Fitting a minibinder to an Lcl C-terminal domain-containing protein

The site on this Lcl C-terminal domain-containing protein mixes exposed hydrocarbon with charges and backbone polar groups, spread over helix, strand and loop. A binder has to cover that uneven surface while paying for any polar group it takes out of water.

The target sequence: MKRMTLTLTLLLTCYAPLSAAQSCKPDQILPTQPEGQFLDNGDGTVTDIVNGLMWTKCSLGQTYVDGECQGTPTNYTTWQSALVAASRNQTYAQKGQWRLPNIKELGSLVERSCVAPAINLGTFPSTPSAAYWSNTFDADQVNQAAGIKGRIVDFTDGTEFLTDVSLHRLVRMVRDLTAQ

The starting 75-residue binder: VEIKAKKDDDGNYKIKVIDDDGDDEVKVKLSKNSNQIVVTAPDDKQYVFFFDDDGELYVAYKDDDGKVKLEKIKV

A model of the two together, with the target as the first chain:
Amino acid sequence: MKRMTLTLTLLLTCYAPLSAAQSCKPDQILPTQPEGQFLDNGDGTVTDIVNGLMWTKCSLGQTYVDGECQGTPTNYTTWQSALVAASRNQTYAQKGQWRLPNIKELGSLVERSCVAPAINLGTFPSTPSAAYWSNTFDADQVNQAAGIKGRIVDFTDGTEFLTDVSLHRLVRMVRDLTAQ
Amino acid sequence: VEIKAKKDDDGNYKIKVIDDDGDDEVKVKLSKNSNQIVVTAPDDKQYVFFFDDDGELYVAYKDDDGKVKLEKIKV
Repeated sequence: MKRMTLTLTLLLTCYAPLSAAQSCKPDQILPTQPEGQFLDNGDGTVTDIVNGLMWTKCSLGQTYVDGECQGTPTNYTTWQSALVAASRNQTYAQKGQWRLPNIKELGSLVERSCVAPAINLGTFPSTPSAAYWSNTFDADQVNQAAGIKGRIVDFTDGTEFLTDVSLHRLVRMVRDLTAQ
Repeated sequence: VEIKAKKDDDGNYKIKVIDDDGDDEVKVKLSKNSNQIVVTAPDDKQYVFFFDDDGELYVAYKDDDGKVKLEKIKV
């Protein structure tokens, strides 16, 4: 008669969330991003002065609140859905011209001294160890049965690849710094 | 590059990609439920045609500067 309550309690304790903490070893692996490259604009955007870009601080689907990114990033299962989603999001931080990054721009966010995720979490908080879409596509994929595939960066370790085997394919939007 | 689309009599879309050199037409049959299609135009450039969830037709391609553009196509 009290066996069911004890079983439920054991299941709840076994369900404790596993939080994979970021691991950074800057004393063993030289950080790949110059000091001062990213400037927090305080409006949910980040300026990259090295590459002339402006990034959203949060992943698409999160809410920017006082320097933090709250909520769960939206998963986009197809490259096409990610492209359209970025093109429709033209009011974030009262700015337009938001887009998916190309693969080189997206790769520039990788911090090689860190894993899980391989990104500066001070600059891009609440970035999961997950794959992110670029707008770069591979024209040689025209004969694949699964349709068109875009290139991704997996921010678990900063690996770029064409075929996404991750359960999460996310978006961080970018714009040219001089765009209006 | 100029990209035009119109519906045919069967409700499929015919897509025309025109570069600087002429009137070459690439005919692609698309329906709302079927395909994302890559088209190699006569200029050897790749054009990706697809529908969004609302049934709007889009094309993604690289412009002359190598940047990827996304355009909604009016029909």

All structures and binding outcomes here were computed, not measured.

The binder began with a sheet laid across the site. Its Val48 and Val68 met target Phe137, its Phe50, Tyr58 and Leu70 gathered around target Val84, and its Asp52 and Asp54 paired with target Arg88. Each step modified the best design so far, the baseline.

The first step put tyrosine in place of binder Gln36, which grazed target Gln80 and Gly147, and asparagine in place of Gln46, which rested on target Ala139. This variant gained predicted affinity and became the baseline. Tyr36 lay against target Ile148 and hydrogen-bonded to its backbone, while Asn46 bonded to the backbone of Ala139. Either substitution could have supplied the gain.

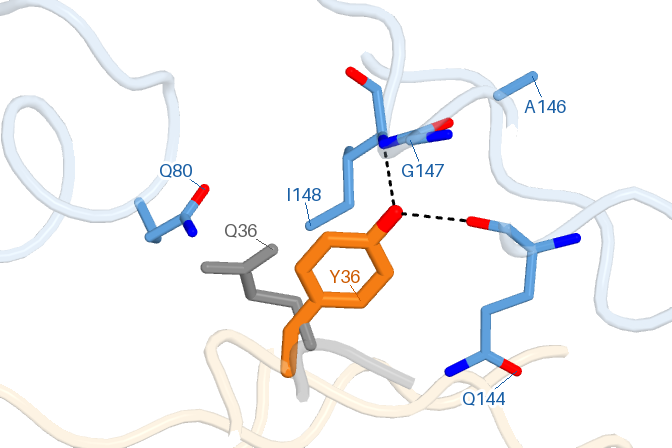
Tyrosine in place of Gln36, with the old side chain gray, the new one orange, and target residues, including Gln80, Gly147 and Ile148, blue. In every panel, a dashed line is a polar contact in that particular model; some don't hold up in repeat predictions, and the text doesn't count them.

Next came tyrosine in place of Val48, which touched target Phe137 and Ile148, and serine in place of Val68, which touched target Asn135 and Phe137. With these present, the modelled hold loosened sharply. No reliable pose emerged, perhaps because tyrosine crowded one contact while serine withdrew hydrocarbon from the other.

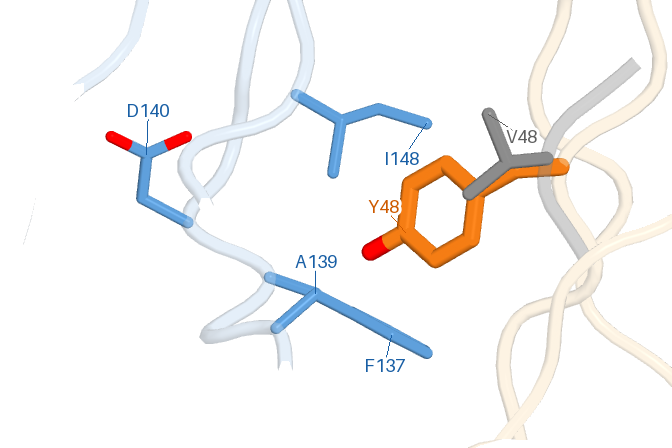
Tyrosine in place of Val48, near target Phe137 and Ile148.

Binding was then evaluated for leucine in place of Tyr58, which covered target Val84, and alanine in place of Val68, beside target Asn135 and Phe137. The pair badly hurt predicted binding and left the binder's placement uncertain. Both side chains shrank, which probably uncovered nonpolar surface.

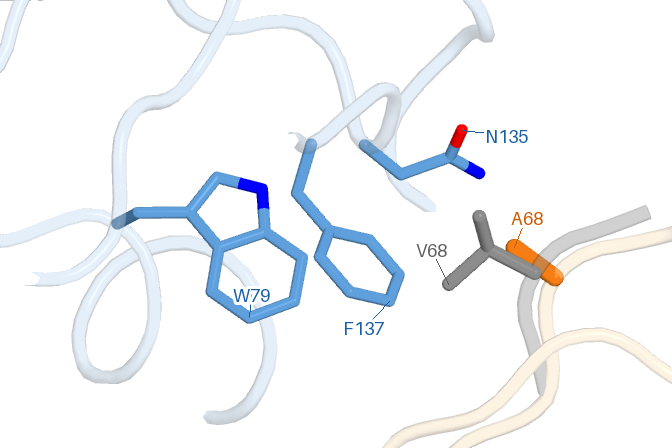
Alanine in place of Val68, laid onto the earlier pose near target Trp79, Asn135 and Phe137.

Step four put serine in place of Tyr36, the partner of target Ile148, and leucine in place of Thr40, which hydrogen-bonded to target Gln141. The variant roughly kept its predicted affinity but was not adopted. Neither new residue made steady contact, and binder Lys62 lost its bond to the backbone of target Phe137, so these interactions seemed dispensable.

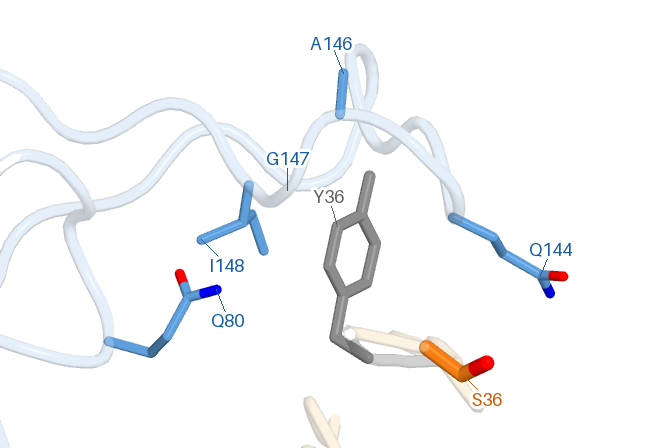
Serine in place of Tyr36, near target Gly147 and Ile148.

Step five tried phenylalanine in place of Val48 and leucine in place of Val68, the two valines on target Phe137. The computed hold loosened. Phe48 met target Trp79, Gln80 and Ile148 but left Phe137, and Leu68 added target Leu83. Elsewhere, binder Ala60 and Leu70 lost target Trp79 and Val84 respectively, suggesting that the extra bulk shifted the sheet.

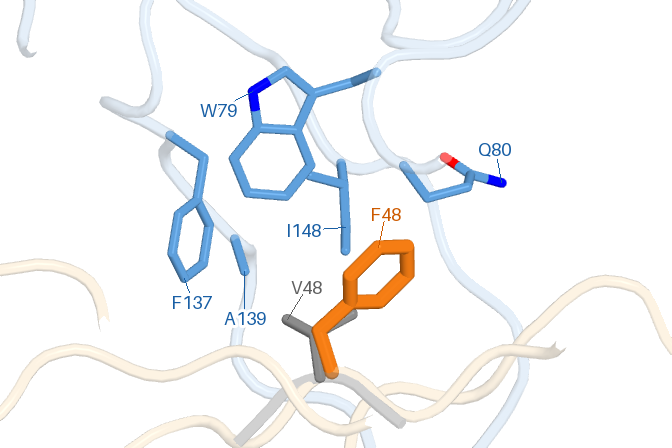
Phenylalanine in place of Val48, among target Trp79, Gln80, Phe137 and Ile148.

Arginine in place of Ile37, which brushed target Gln144, was evaluated with tyrosine in place of Asn46, which bonded to target Ala139. Predicted binding suffered greatly, and no dependable complex formed. The ring may not have fitted where the small amide sat, though arginine could also have been responsible.

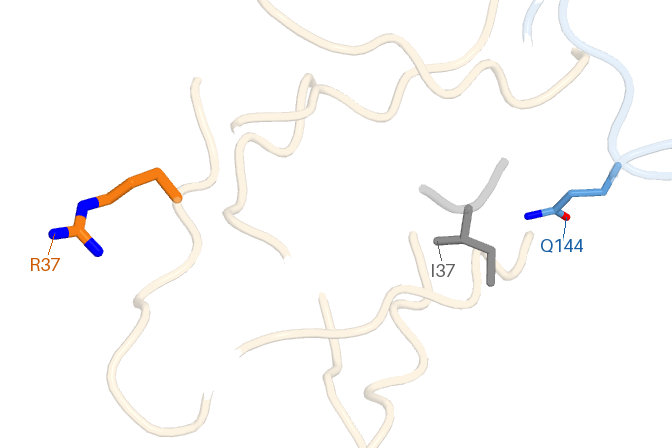
Arginine in place of Ile37, laid onto the earlier pose near target Gln144.

Step seven put glutamine in place of Asp54, salt-bridged to target Arg88, and glutamate in place of Leu70, which covered target Leu83 and Val84. The variant lost much of its predicted affinity and had no trustworthy pose. Burying a carboxylate against hydrocarbon is costly, making Glu70 a plausible cause.

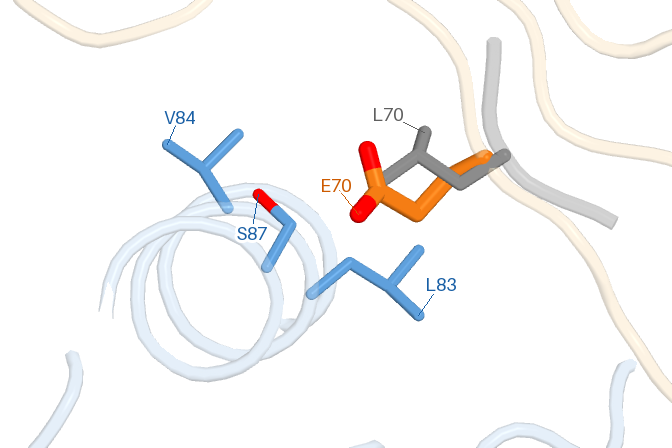
Glutamate in place of Leu70, near target Leu83, Val84 and Ser87.

Tyrosine in place of Phe50, which touched target Gln80 and Val84, came with histidine in place of Tyr58, also on Val84. With both present, the modelled grip weakened severely and the pose was unresolved. More polar rings may have been a poor cover for that valine.

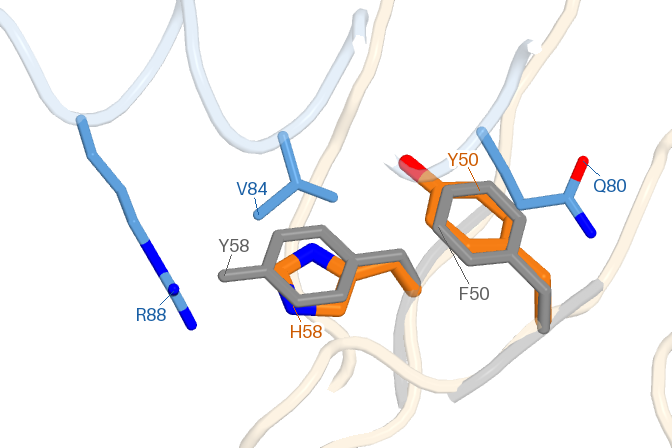
Tyrosine in place of Phe50 and histidine in place of Tyr58, laid onto the earlier pose near target Gln80, Val84 and Arg88.

Step nine evaluated alanine in place of Val38, which lay on target Ala139 and Gln141, and tyrosine in place of Asp52, which met target Val84 and Arg88. This hurt predicted binding. Neither replacement held a contact, and the binder's Asp54 salt bridge and Lys62 hydrogen bond also went. New links from binder Tyr58 to target Arg88 and binder Lys67 to target Asp176 apparently could not compensate.

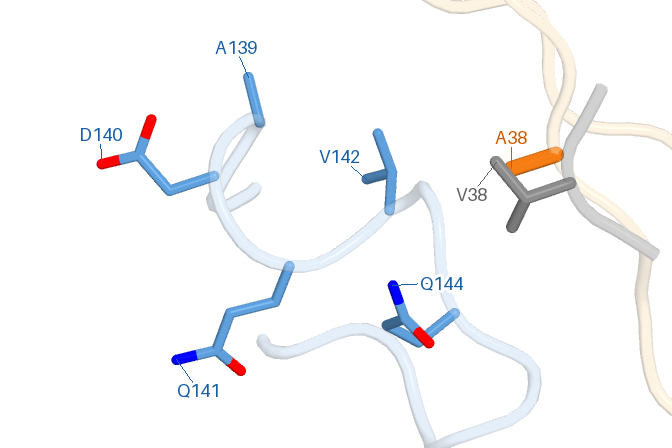
Alanine in place of Val38, near target Ala139 and Gln141.

Step ten combined glycine in place of Asp44 with glutamate in place of both Lys62 and Lys72. Only Lys62 had steadily engaged the target, lying against Phe137 and bonding to its backbone. The variant gained predicted affinity and became the baseline. Glu62 merely grazed Phe137 and the other two made no lasting contact, so the contacts did not explain the gain.

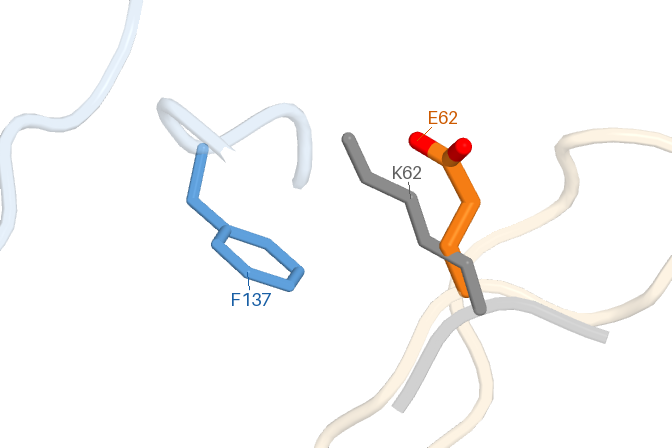
Glutamate in place of Lys62, beside target Phe137.

Then came tryptophan in place of Ile37, at the edge of target Gln144, and leucine in place of Asn46, still bonded to target Ala139. The expected hold loosened greatly, with no credible pose. Leucine cannot make an amide's side-chain hydrogen bonds, and tryptophan may have been too large.

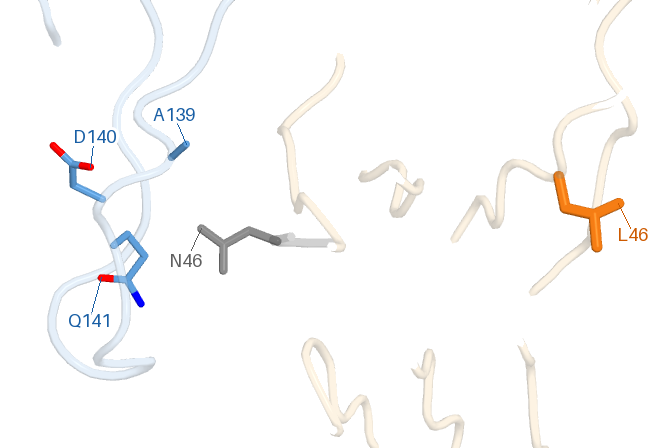
Leucine in place of Asn46, laid onto the earlier pose near target Ala139, Asp140 and Gln141.

Binding was next evaluated for tryptophan in place of Val48, against target Phe137 and Ile148, and glutamine in place of Glu72, which had no steady partner. Predicted binding fell steeply, and the binder could not be placed reliably. Every aromatic tried at position 48 had accompanied a loss, suggesting limited room.

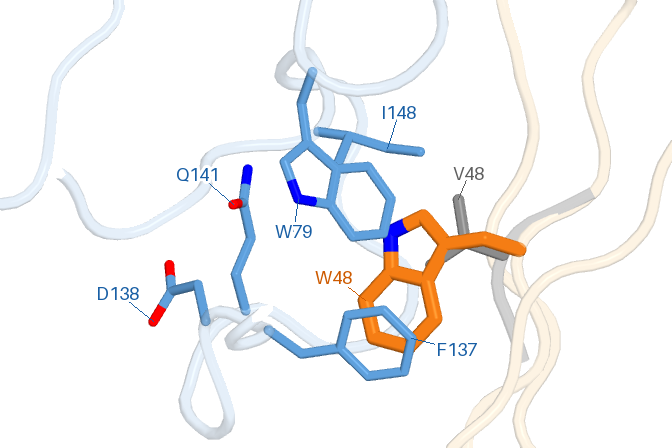
Tryptophan in place of Val48, near target Trp79, Phe137 and Ile148.

Step thirteen put methionine in place of Ala41 and serine in place of Asp54, neither in steady contact with the target in this baseline. The variant gained predicted affinity and was carried forward. The new residues made no stable contacts either, leaving the gain unexplained, although tolerance of Ser54 pointed further toward Glu70 as the trouble in step seven.

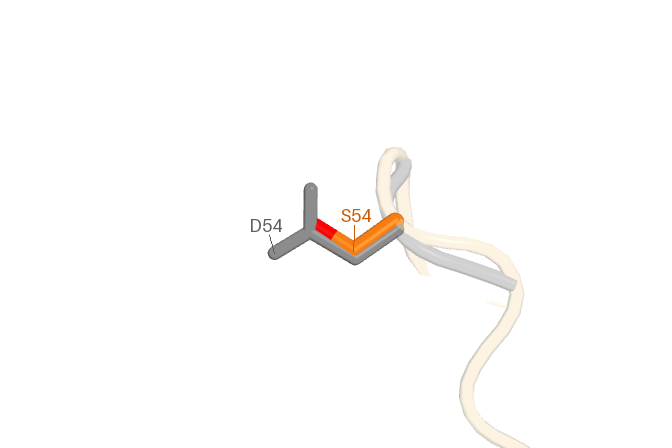
Serine in place of Asp54, with no target residue close enough to draw.

Threonine in place of Leu70, on target Leu83 and Val84, came with aspartate in place of Glu72, which by now formed a salt bridge with target Arg88. With this pair, the modelled hold slackened drastically and no clear pose remained. Threonine probably covered the helix poorly, and aspartate may have fallen short of the arginine.

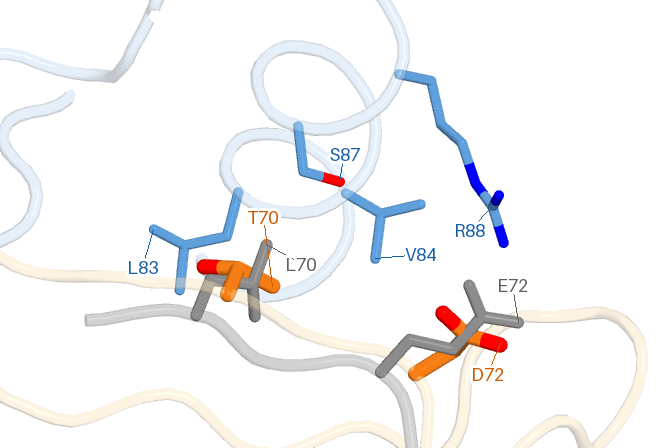
Threonine in place of Leu70 and aspartate in place of Glu72, near target Leu83, Val84 and Arg88.

Step fifteen evaluated leucine in place of Phe51 and methionine in place of Lys67, both then without a steady target partner. The pair helped predicted binding and entered the baseline. Leu51 made no lasting contact and Met67 only skimmed target Arg99, Asn102 and Glu105, too little to account for the result.

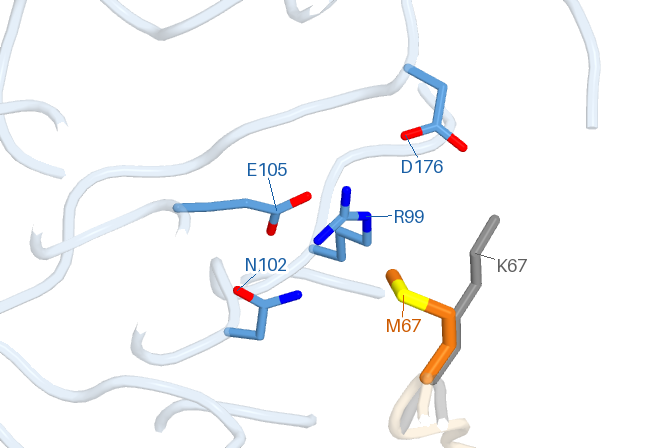
Methionine in place of Lys67, near target Arg99, Asn102, Glu105 and Asp176.

Step sixteen put glycine in place of Asn46, now resting on target Ala139, and glutamate in place of Lys69, which had no steady contact. The variant lost predicted affinity. Gly46 scarcely reached target Phe137 and Ala139, and binder Val38 lost Ala139, although binder Phe50 gained target Leu83. Removing the side chain may have unsettled the fit against that loop.

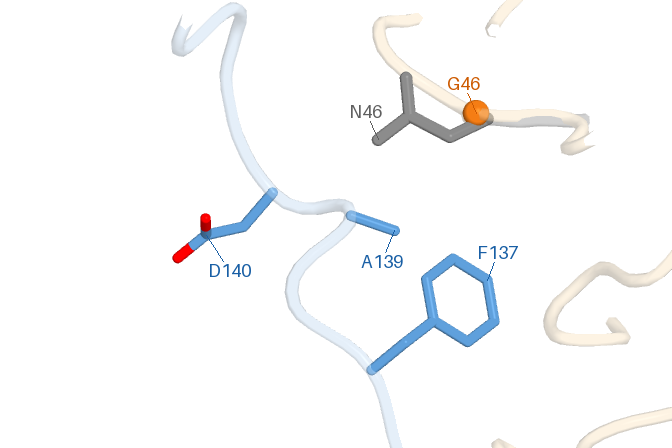
Glycine in place of Asn46, near target Phe137, Ala139 and Asp140.

The best design was the baseline from step fifteen, with a confidently modelled interface and far better predicted binding than the start. It carried Tyr36, Met41, Gly44, Asn46, Leu51, Ser54, Glu62, Met67 and Glu72.

Its sequence: VEIKAKKDDDGNYKIKVIDDDGDDEVKVKLSKNSNYIVVTMPDGKNYVFFLDDSGELYVAYEDDDGMVKLEEIKV

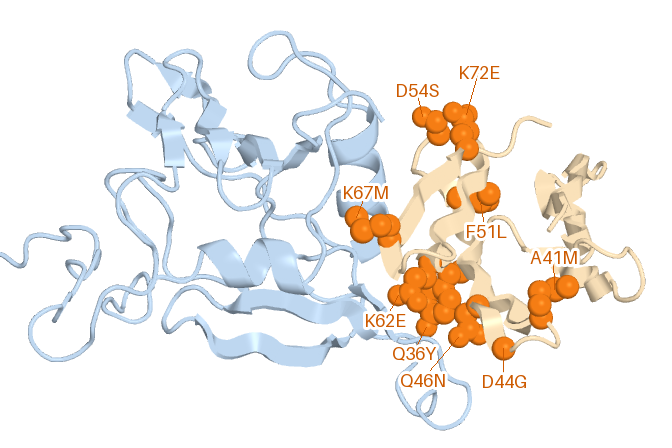
The final complex, with the target pale blue, the binder pale orange, and side chains that differ from the start as orange spheres.

The predictions favored a closely fitted nonpolar centre: binder Val48 and Val68 on target Phe137, binder Leu70 on target Leu83 and Val84, and the binder's Phe50 and Tyr58 rings over Val84. Around it, they favored binder Val38 and a small amide at position 46 against target Ala139, with binder Asp52 and Tyr58 giving target Arg88 polar partners. Binder Tyr36 covered target Ile148 and Val165 but appeared replaceable. They disfavored aromatics at binder position 48, smaller residues at 68, polar ones at 70, and more polar rings at 50 and 58. Because substitutions always came together, each of these preferences remains an inference.